User: What is the starting design, and how does it sit on its target?

Target sequence: MRTARESITFDHPFSLTAVDKLQPAGTYAVDIDEELIEGLSFLVYRRIATTIYLPLHQGNHGSVQAIRVDPQELAAAHQETPPA

Starting binder: SSEVLEEVEEVLRRFRGASENVKKAVRSMSEEDREIFLEALKELEKEIDPEDLEVSPPEPDELPRLIRKYRNQGYSKEEVVKILMGYEDEIQ

Expert: It is a 92-residue minibinder against a DUF2283 domain-containing protein from Microvirga. Structures and binding effects here are all computed, so they may be mistaken.

Binder residues 52 to 56 run alongside a target strand, pairing backbones with the target's Arg47, Tyr45 and Leu43. Binder helices surround the target loop containing Leu40, Ser41 and Phe42, while binder Arg16 forms a salt bridge with target Glu34.

User: What does the first step, D52S, do to the binder?

Expert: Predicted binding is reduced. Binder Asp52 pairs backbones with target Arg47 and forms a salt bridge to it, whereas the serine variant has no reliable placement. Losing the charge attraction may loosen this end of the pairing.

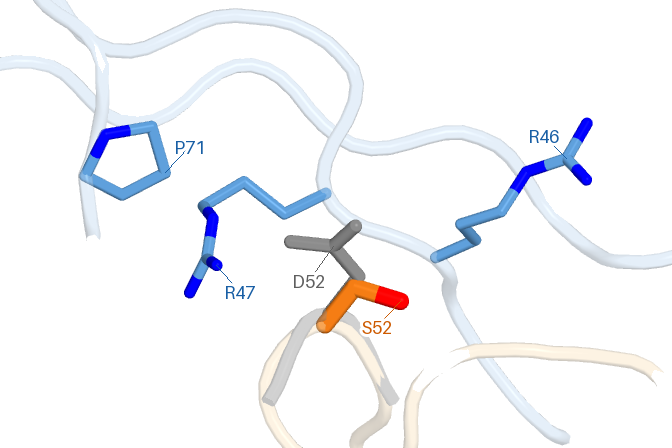
Close-up of D52S near target Arg46, Arg47 and Pro71, with the old side chain gray, the new one orange and target residues blue. Each close-up shows one of several predicted models, with close polar atoms joined by dashes; the text follows the consensus of the predictions, so the two can differ.

User: What about I48L/Y87R?

Expert: The modelled interface improves, making this the running best. Binder Ile48 touches target Ile37 and Arg46; leucine keeps the Ile37 contact, and binder Leu53 now meets Arg46. Position 87 has no lasting target contact before or after. Repacking may help, but neither substitution is tested alone.

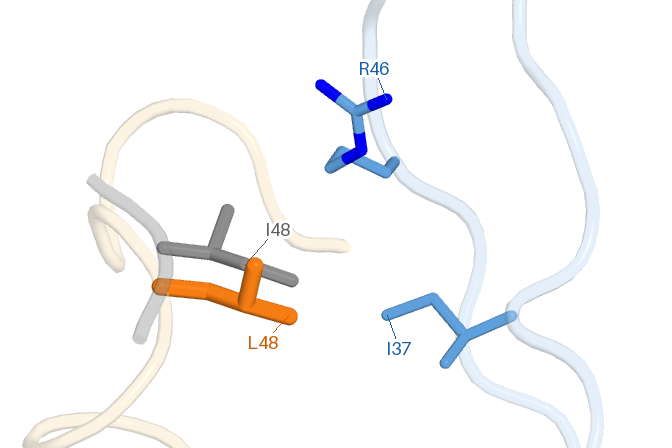
Close-up of I48L with target Ile37 and Arg46.

User: And E51T/L84S on that design?

Expert: These reduce predicted binding. Binder Thr51 preserves the glutamate's hydrogen bonds to target Arg47 and Gln72. Binder Ser84, however, only grazes the target loop, losing leucine's backbone bond to Ser41 and its contact with Phe42. That makes L84S the likelier cause.

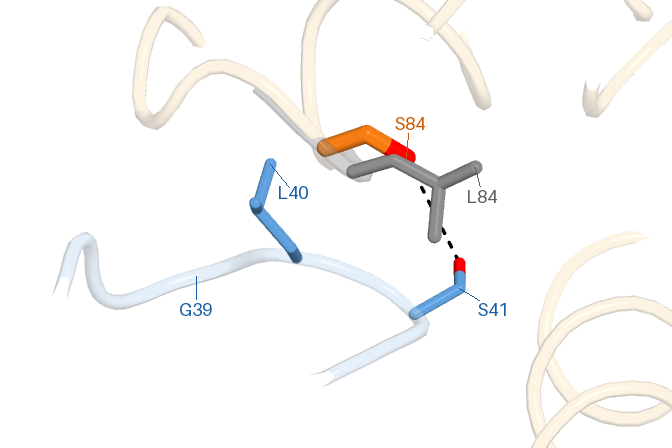
Close-up of L84S with target Gly39, Leu40 and Ser41, the old binder superimposed on the new pose.

User: How does L53A/I83D fare?

Expert: The modelled interface deteriorates sharply, and the binder's position becomes uncertain. Binder Leu53 rests against target Val44 and Arg46, and binder Ile83 hydrogen-bonds through its backbone to target Ser41. Alanine removes nonpolar bulk and aspartate puts a charge in place of it; either could be responsible.

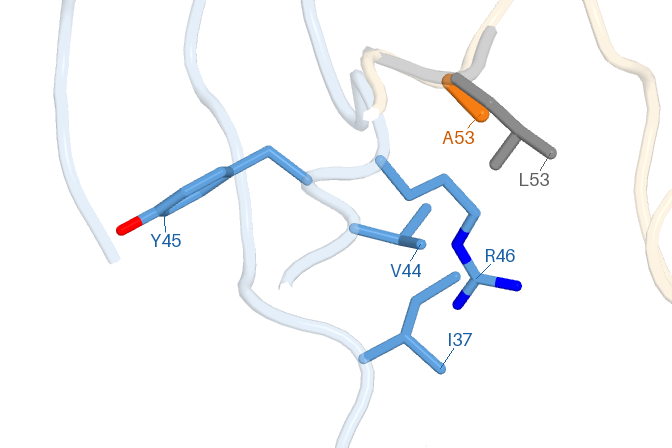
Close-up of L53A with target Ile37, Val44, Tyr45 and Arg46.

User: What happens with S56E?

Expert: Predicted binding is essentially unchanged, so the running best stays. Like the serine, binder Glu56 pairs backbones with target Leu43 and touches Tyr45. It adds a salt bridge to target Arg2, but such bridges can yield little when water competes for the charges.

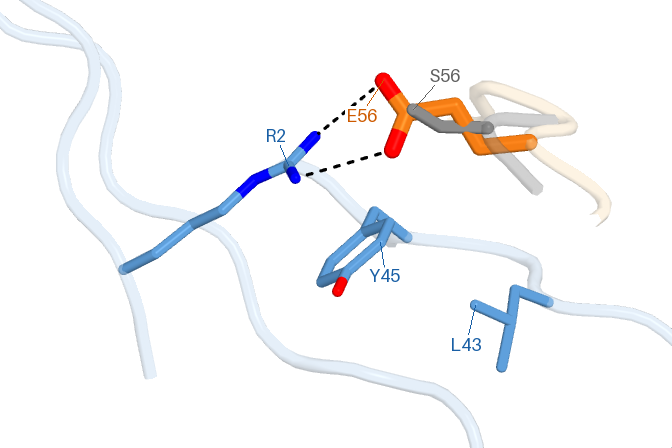
Close-up of S56E with target Arg2, Leu43 and Tyr45.

User: Next is L66H/M85F.

Expert: Predicted binding is greatly reduced. Binder His66 still touches target Ser41 and adds a hydrogen bond to it, Phe85 meets target Leu40 as methionine does, and binder Gly86 gains a backbone bond to target Gly39. These contacts do not explain the decline.

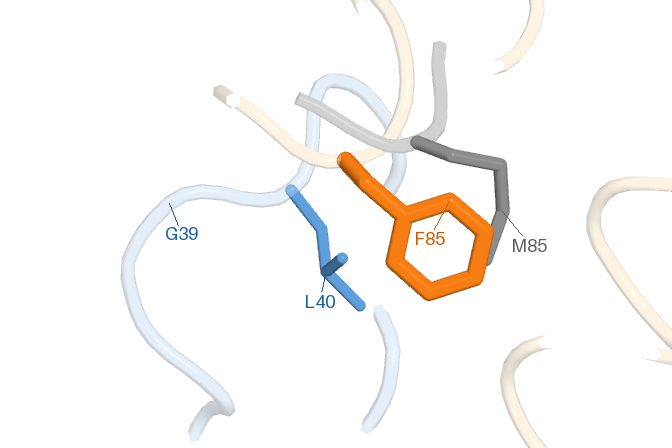
Close-up of M85F with target Gly39 and Leu40.

User: What comes of L63V/I83T?

Expert: The modelled interface deteriorates. Binder position 63 still touches target Phe42, and position 83 keeps its backbone bond to target Ser41. With those contacts intact, the cause is unclear, though valine and threonine are both less suited to helices than the residues they replace.

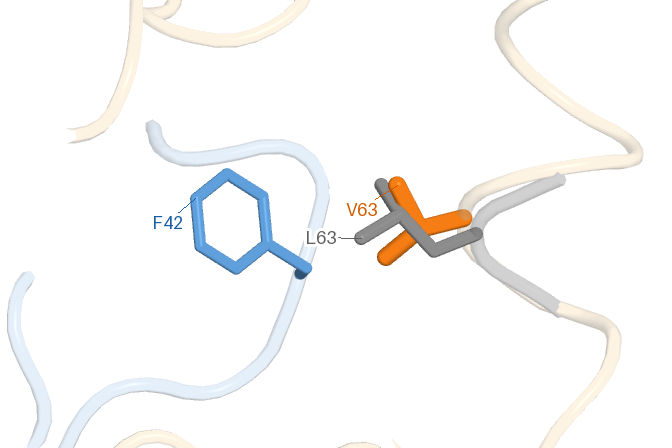
Close-up of L63V with target Phe42, the old binder superimposed on the new pose.

User: And exchanging the acids, E51D/D52E?

Expert: Predicted binding is reduced. Binder Asp51 retains the hydrogen bonds to target Arg47 and Gln72. Binder Glu52 keeps the backbone pairing with Arg47 but loses the salt bridge. Together with D52S, this suggests that position 52 needs both aspartate's charge and its short reach.

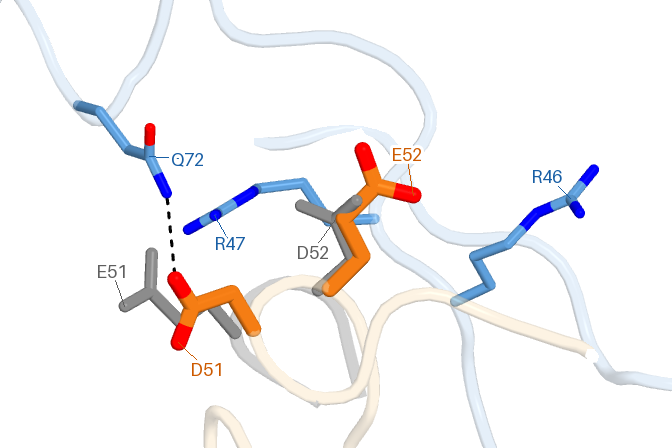
Close-up of E51D/D52E with target Arg46, Arg47 and Gln72.

User: What does E54T do?

Expert: It improves predicted binding and joins the running best. Binder Glu54 forms a salt bridge with target Arg2 but also lies near the negative target Glu34. Threonine gives up both the attraction and the repulsion while keeping the backbone pairing with target Tyr45, and binder Leu48 now meets target Arg46. Relief of repulsion and threonine's preference for strands plausibly outweigh the lost bridge.

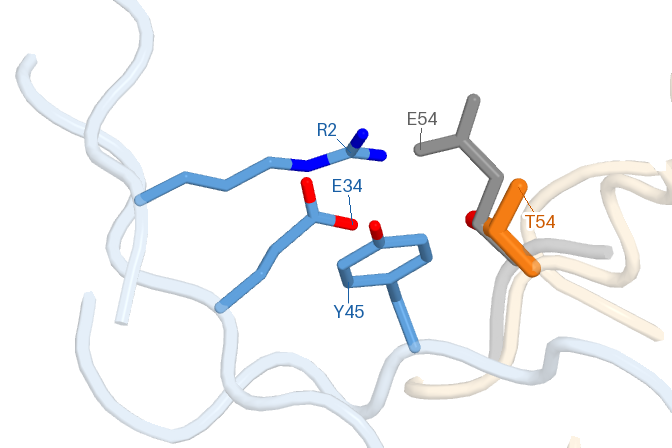
Close-up of E54T with target Arg2, Glu34 and Tyr45.

User: How about L48R/L53W?

Expert: Predicted binding is much reduced, with no dependable arrangement of the complex. In the running best, both binder leucines lean against target Arg46, and Leu53 also against Val44. Arginine could repel Arg46 and tryptophan could crowd the strand, but their effects cannot be separated.

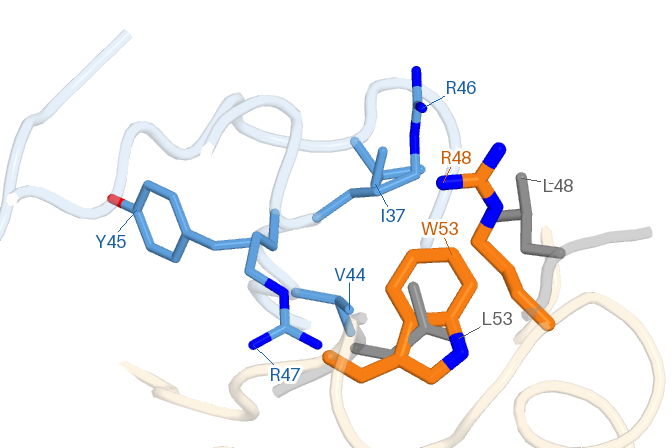
Close-up of L48R/L53W with target Ile37, Val44, Tyr45, Arg46 and Arg47.

User: And L48Y/S56E?

Expert: The modelled interface improves, and both substitutions carry forward. Binder Tyr48 spans target Ile37 and Arg46, where leucine now reaches only Arg46. Binder Glu56 keeps the backbone pairing with target Leu43 and bridges to Arg2. Binder Thr54 also gains a hydrogen bond to target Glu34, and binder Arg16 a salt bridge to target Glu6.

The broad aromatic ring may be the benefit, since S56E alone made little difference earlier. That design still had Glu54, though, so Glu56 could matter more now that it takes over the bridge to Arg2.

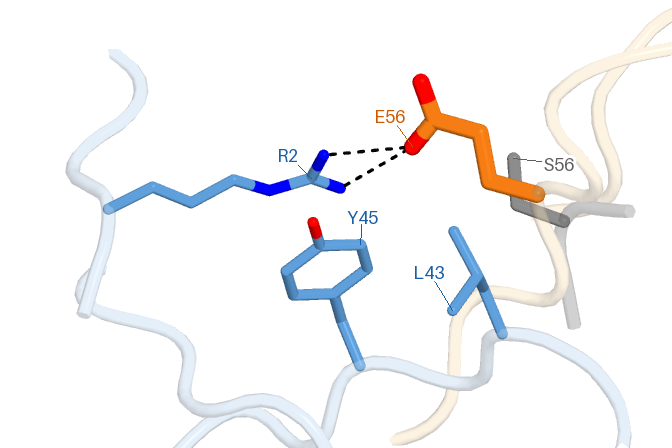
Close-up of S56E with target Arg2, Leu43 and Tyr45.

User: What follows from T54L/V55K?

Expert: Predicted binding is reduced. Binder Leu54 stays paired with target Tyr45 and lies against it, but cannot hydrogen-bond to target Glu34. Binder Lys55 loses valine's contact with target Phe42, as does binder Phe37. New contacts from binder Pro58 and Glu62 apparently fail to compensate.

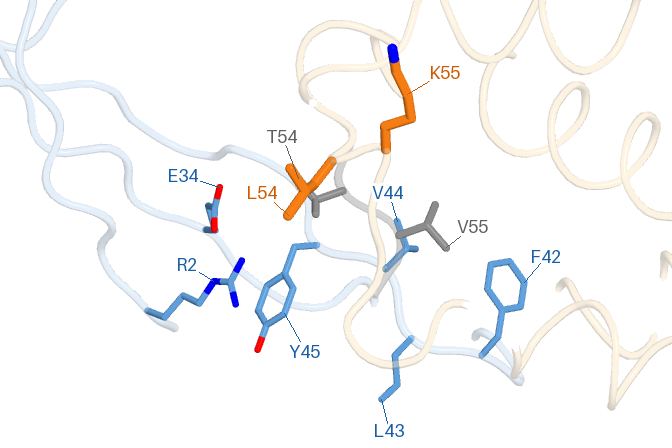
Close-up of T54L/V55K with target Arg2, Glu34, Phe42, Leu43, Val44 and Tyr45.

User: What about E78D?

Expert: This leaves predicted binding about the same, and it is not kept. Neither acid at this binder helix position makes a persistent target contact, which fits the neutral result.

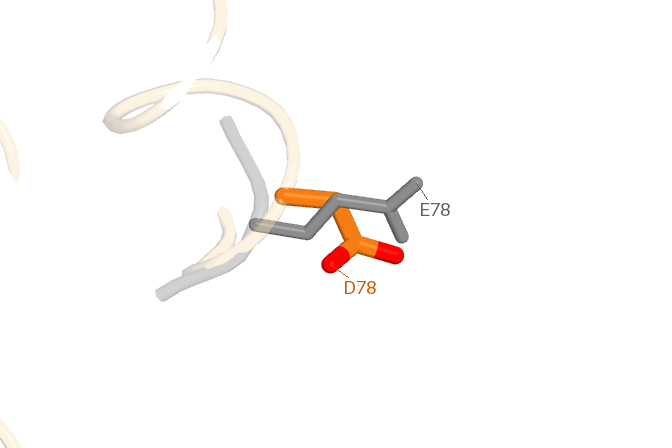
Close-up of E78D, with no target residue near enough to be drawn.

User: How does V55A/G86S turn out?

Expert: The modelled interface deteriorates. Binder Val55 nestles against target Phe42, whereas alanine merely brushes Leu43. Binder position 86 only skims the target loop as either glycine or serine. Lost nonpolar contact at 55 is the more visible explanation, although it is not isolated.

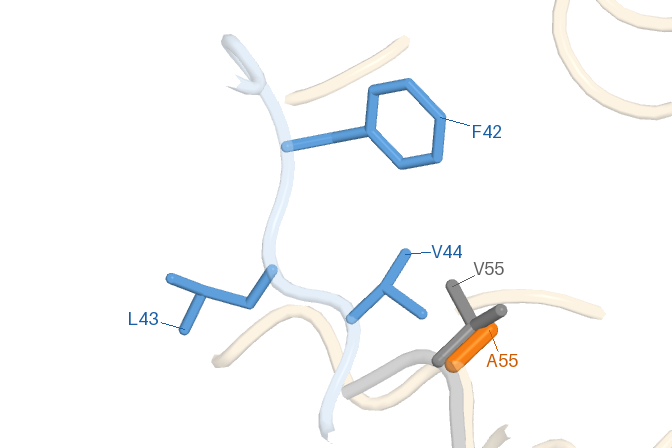
Close-up of V55A with target Phe42, Leu43 and Val44.

User: And Y48I/T54R?

Expert: The pair reduces predicted binding. Binder Ile48 touches target Ile37 and Arg46, as tyrosine does. Binder Arg54 replaces threonine's hydrogen bond to target Glu34 with a salt bridge, but approaches the positive target Arg2. This mirrors Glu54, suggesting that either charge meets repulsion here, though losing the tyrosine ring may also count.

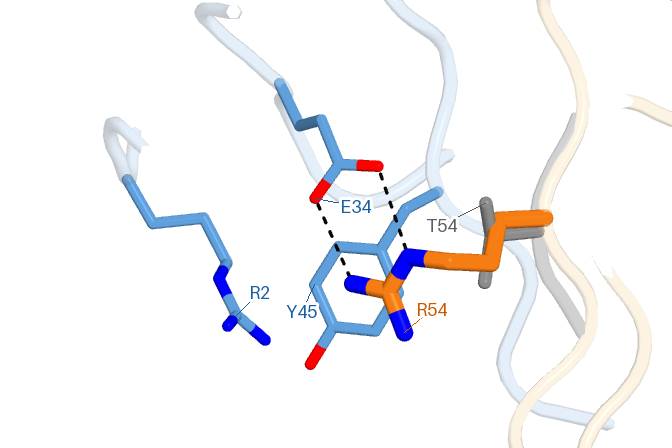
Close-up of T54R with target Arg2, Glu34 and Tyr45.

User: What is the effect of I83A/M85F?

Expert: Predicted binding is reduced, for reasons the contacts do not reveal. Binder position 83 keeps its backbone bond to target Ser41, and position 85 still touches target Leu40. Both variants carrying Phe85 fare worse, but each includes another substitution.

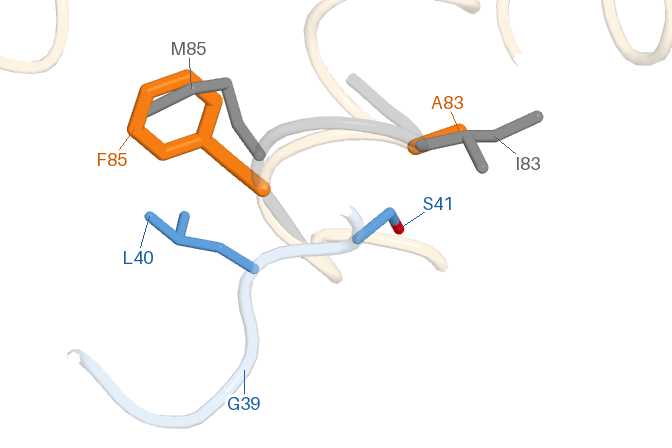
Close-up of I83A/M85F with target Gly39, Leu40 and Ser41.

User: And T54M/E56F?

Expert: The modelled interface deteriorates. Backbone pairing with target Tyr45 and Leu43 survives, but binder Met54 loses the hydrogen bond to target Glu34 and Phe56 loses the bridge to target Arg2. Binder Arg16 also lets go of target Glu6. Nonpolar side chains seem poorly matched to this charged patch.

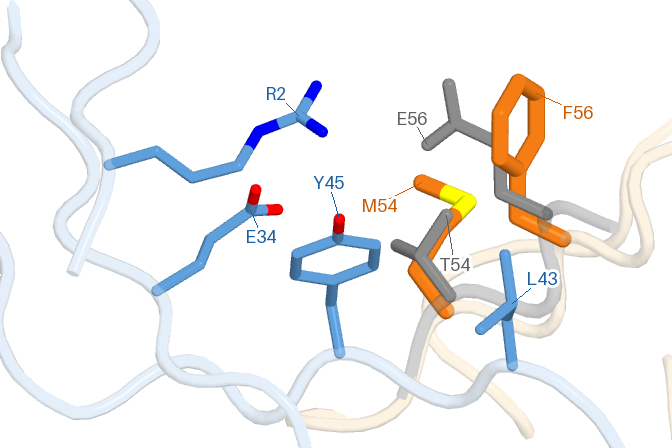
Close-up of T54M/E56F with target Arg2, Glu34, Leu43 and Tyr45.

User: Which design is best overall?

Expert: The one carrying I48Y/E54T/S56E/Y87R. Its predicted binding is greatly improved over the start, and its interface is modelled with confidence.

Final binder: SSEVLEEVEEVLRRFRGASENVKKAVRSMSEEDREIFLEALKELEKEYDPEDLTVEPPEPDELPRLIRKYRNQGYSKEEVVKILMGREDEIQ

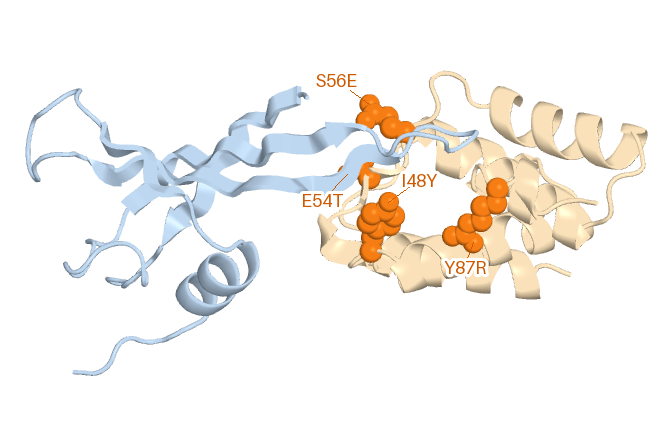
The whole final complex, with the target pale blue, the binder pale orange and side chains that differ from the start as orange spheres.

User: So what does this target want from a binder?

Expert: The predictions favor a binder strand paired with target Leu43, Tyr45 and Arg47, with each side chain matched to its surroundings. On the polar side, that means a short acid, Asp52, for target Arg47 and a small neutral residue, Thr54, between target Arg2 and Glu34. Binder Glu56 can then meet Arg2, while binder Arg16 bridges target Glu6 and Glu34.

On the nonpolar side, they favor medium-sized Leu53 and Val55 against target Val44 and Phe42, with Tyr48 across target Ile37 and Arg46. Binder Phe37, Leu44, Leu63 and Leu84 surround Phe42, while Leu66, Ile83 and Met85 hold the neighboring target Ser41 and Leu40.

The predictions argue against replacing binder Asp52, putting a charged or long nonpolar residue at 54, greatly resizing Leu53, or making the residues around target Phe42 smaller or more polar. Most of these cautions come from paired substitutions, so they remain tentative for any single position.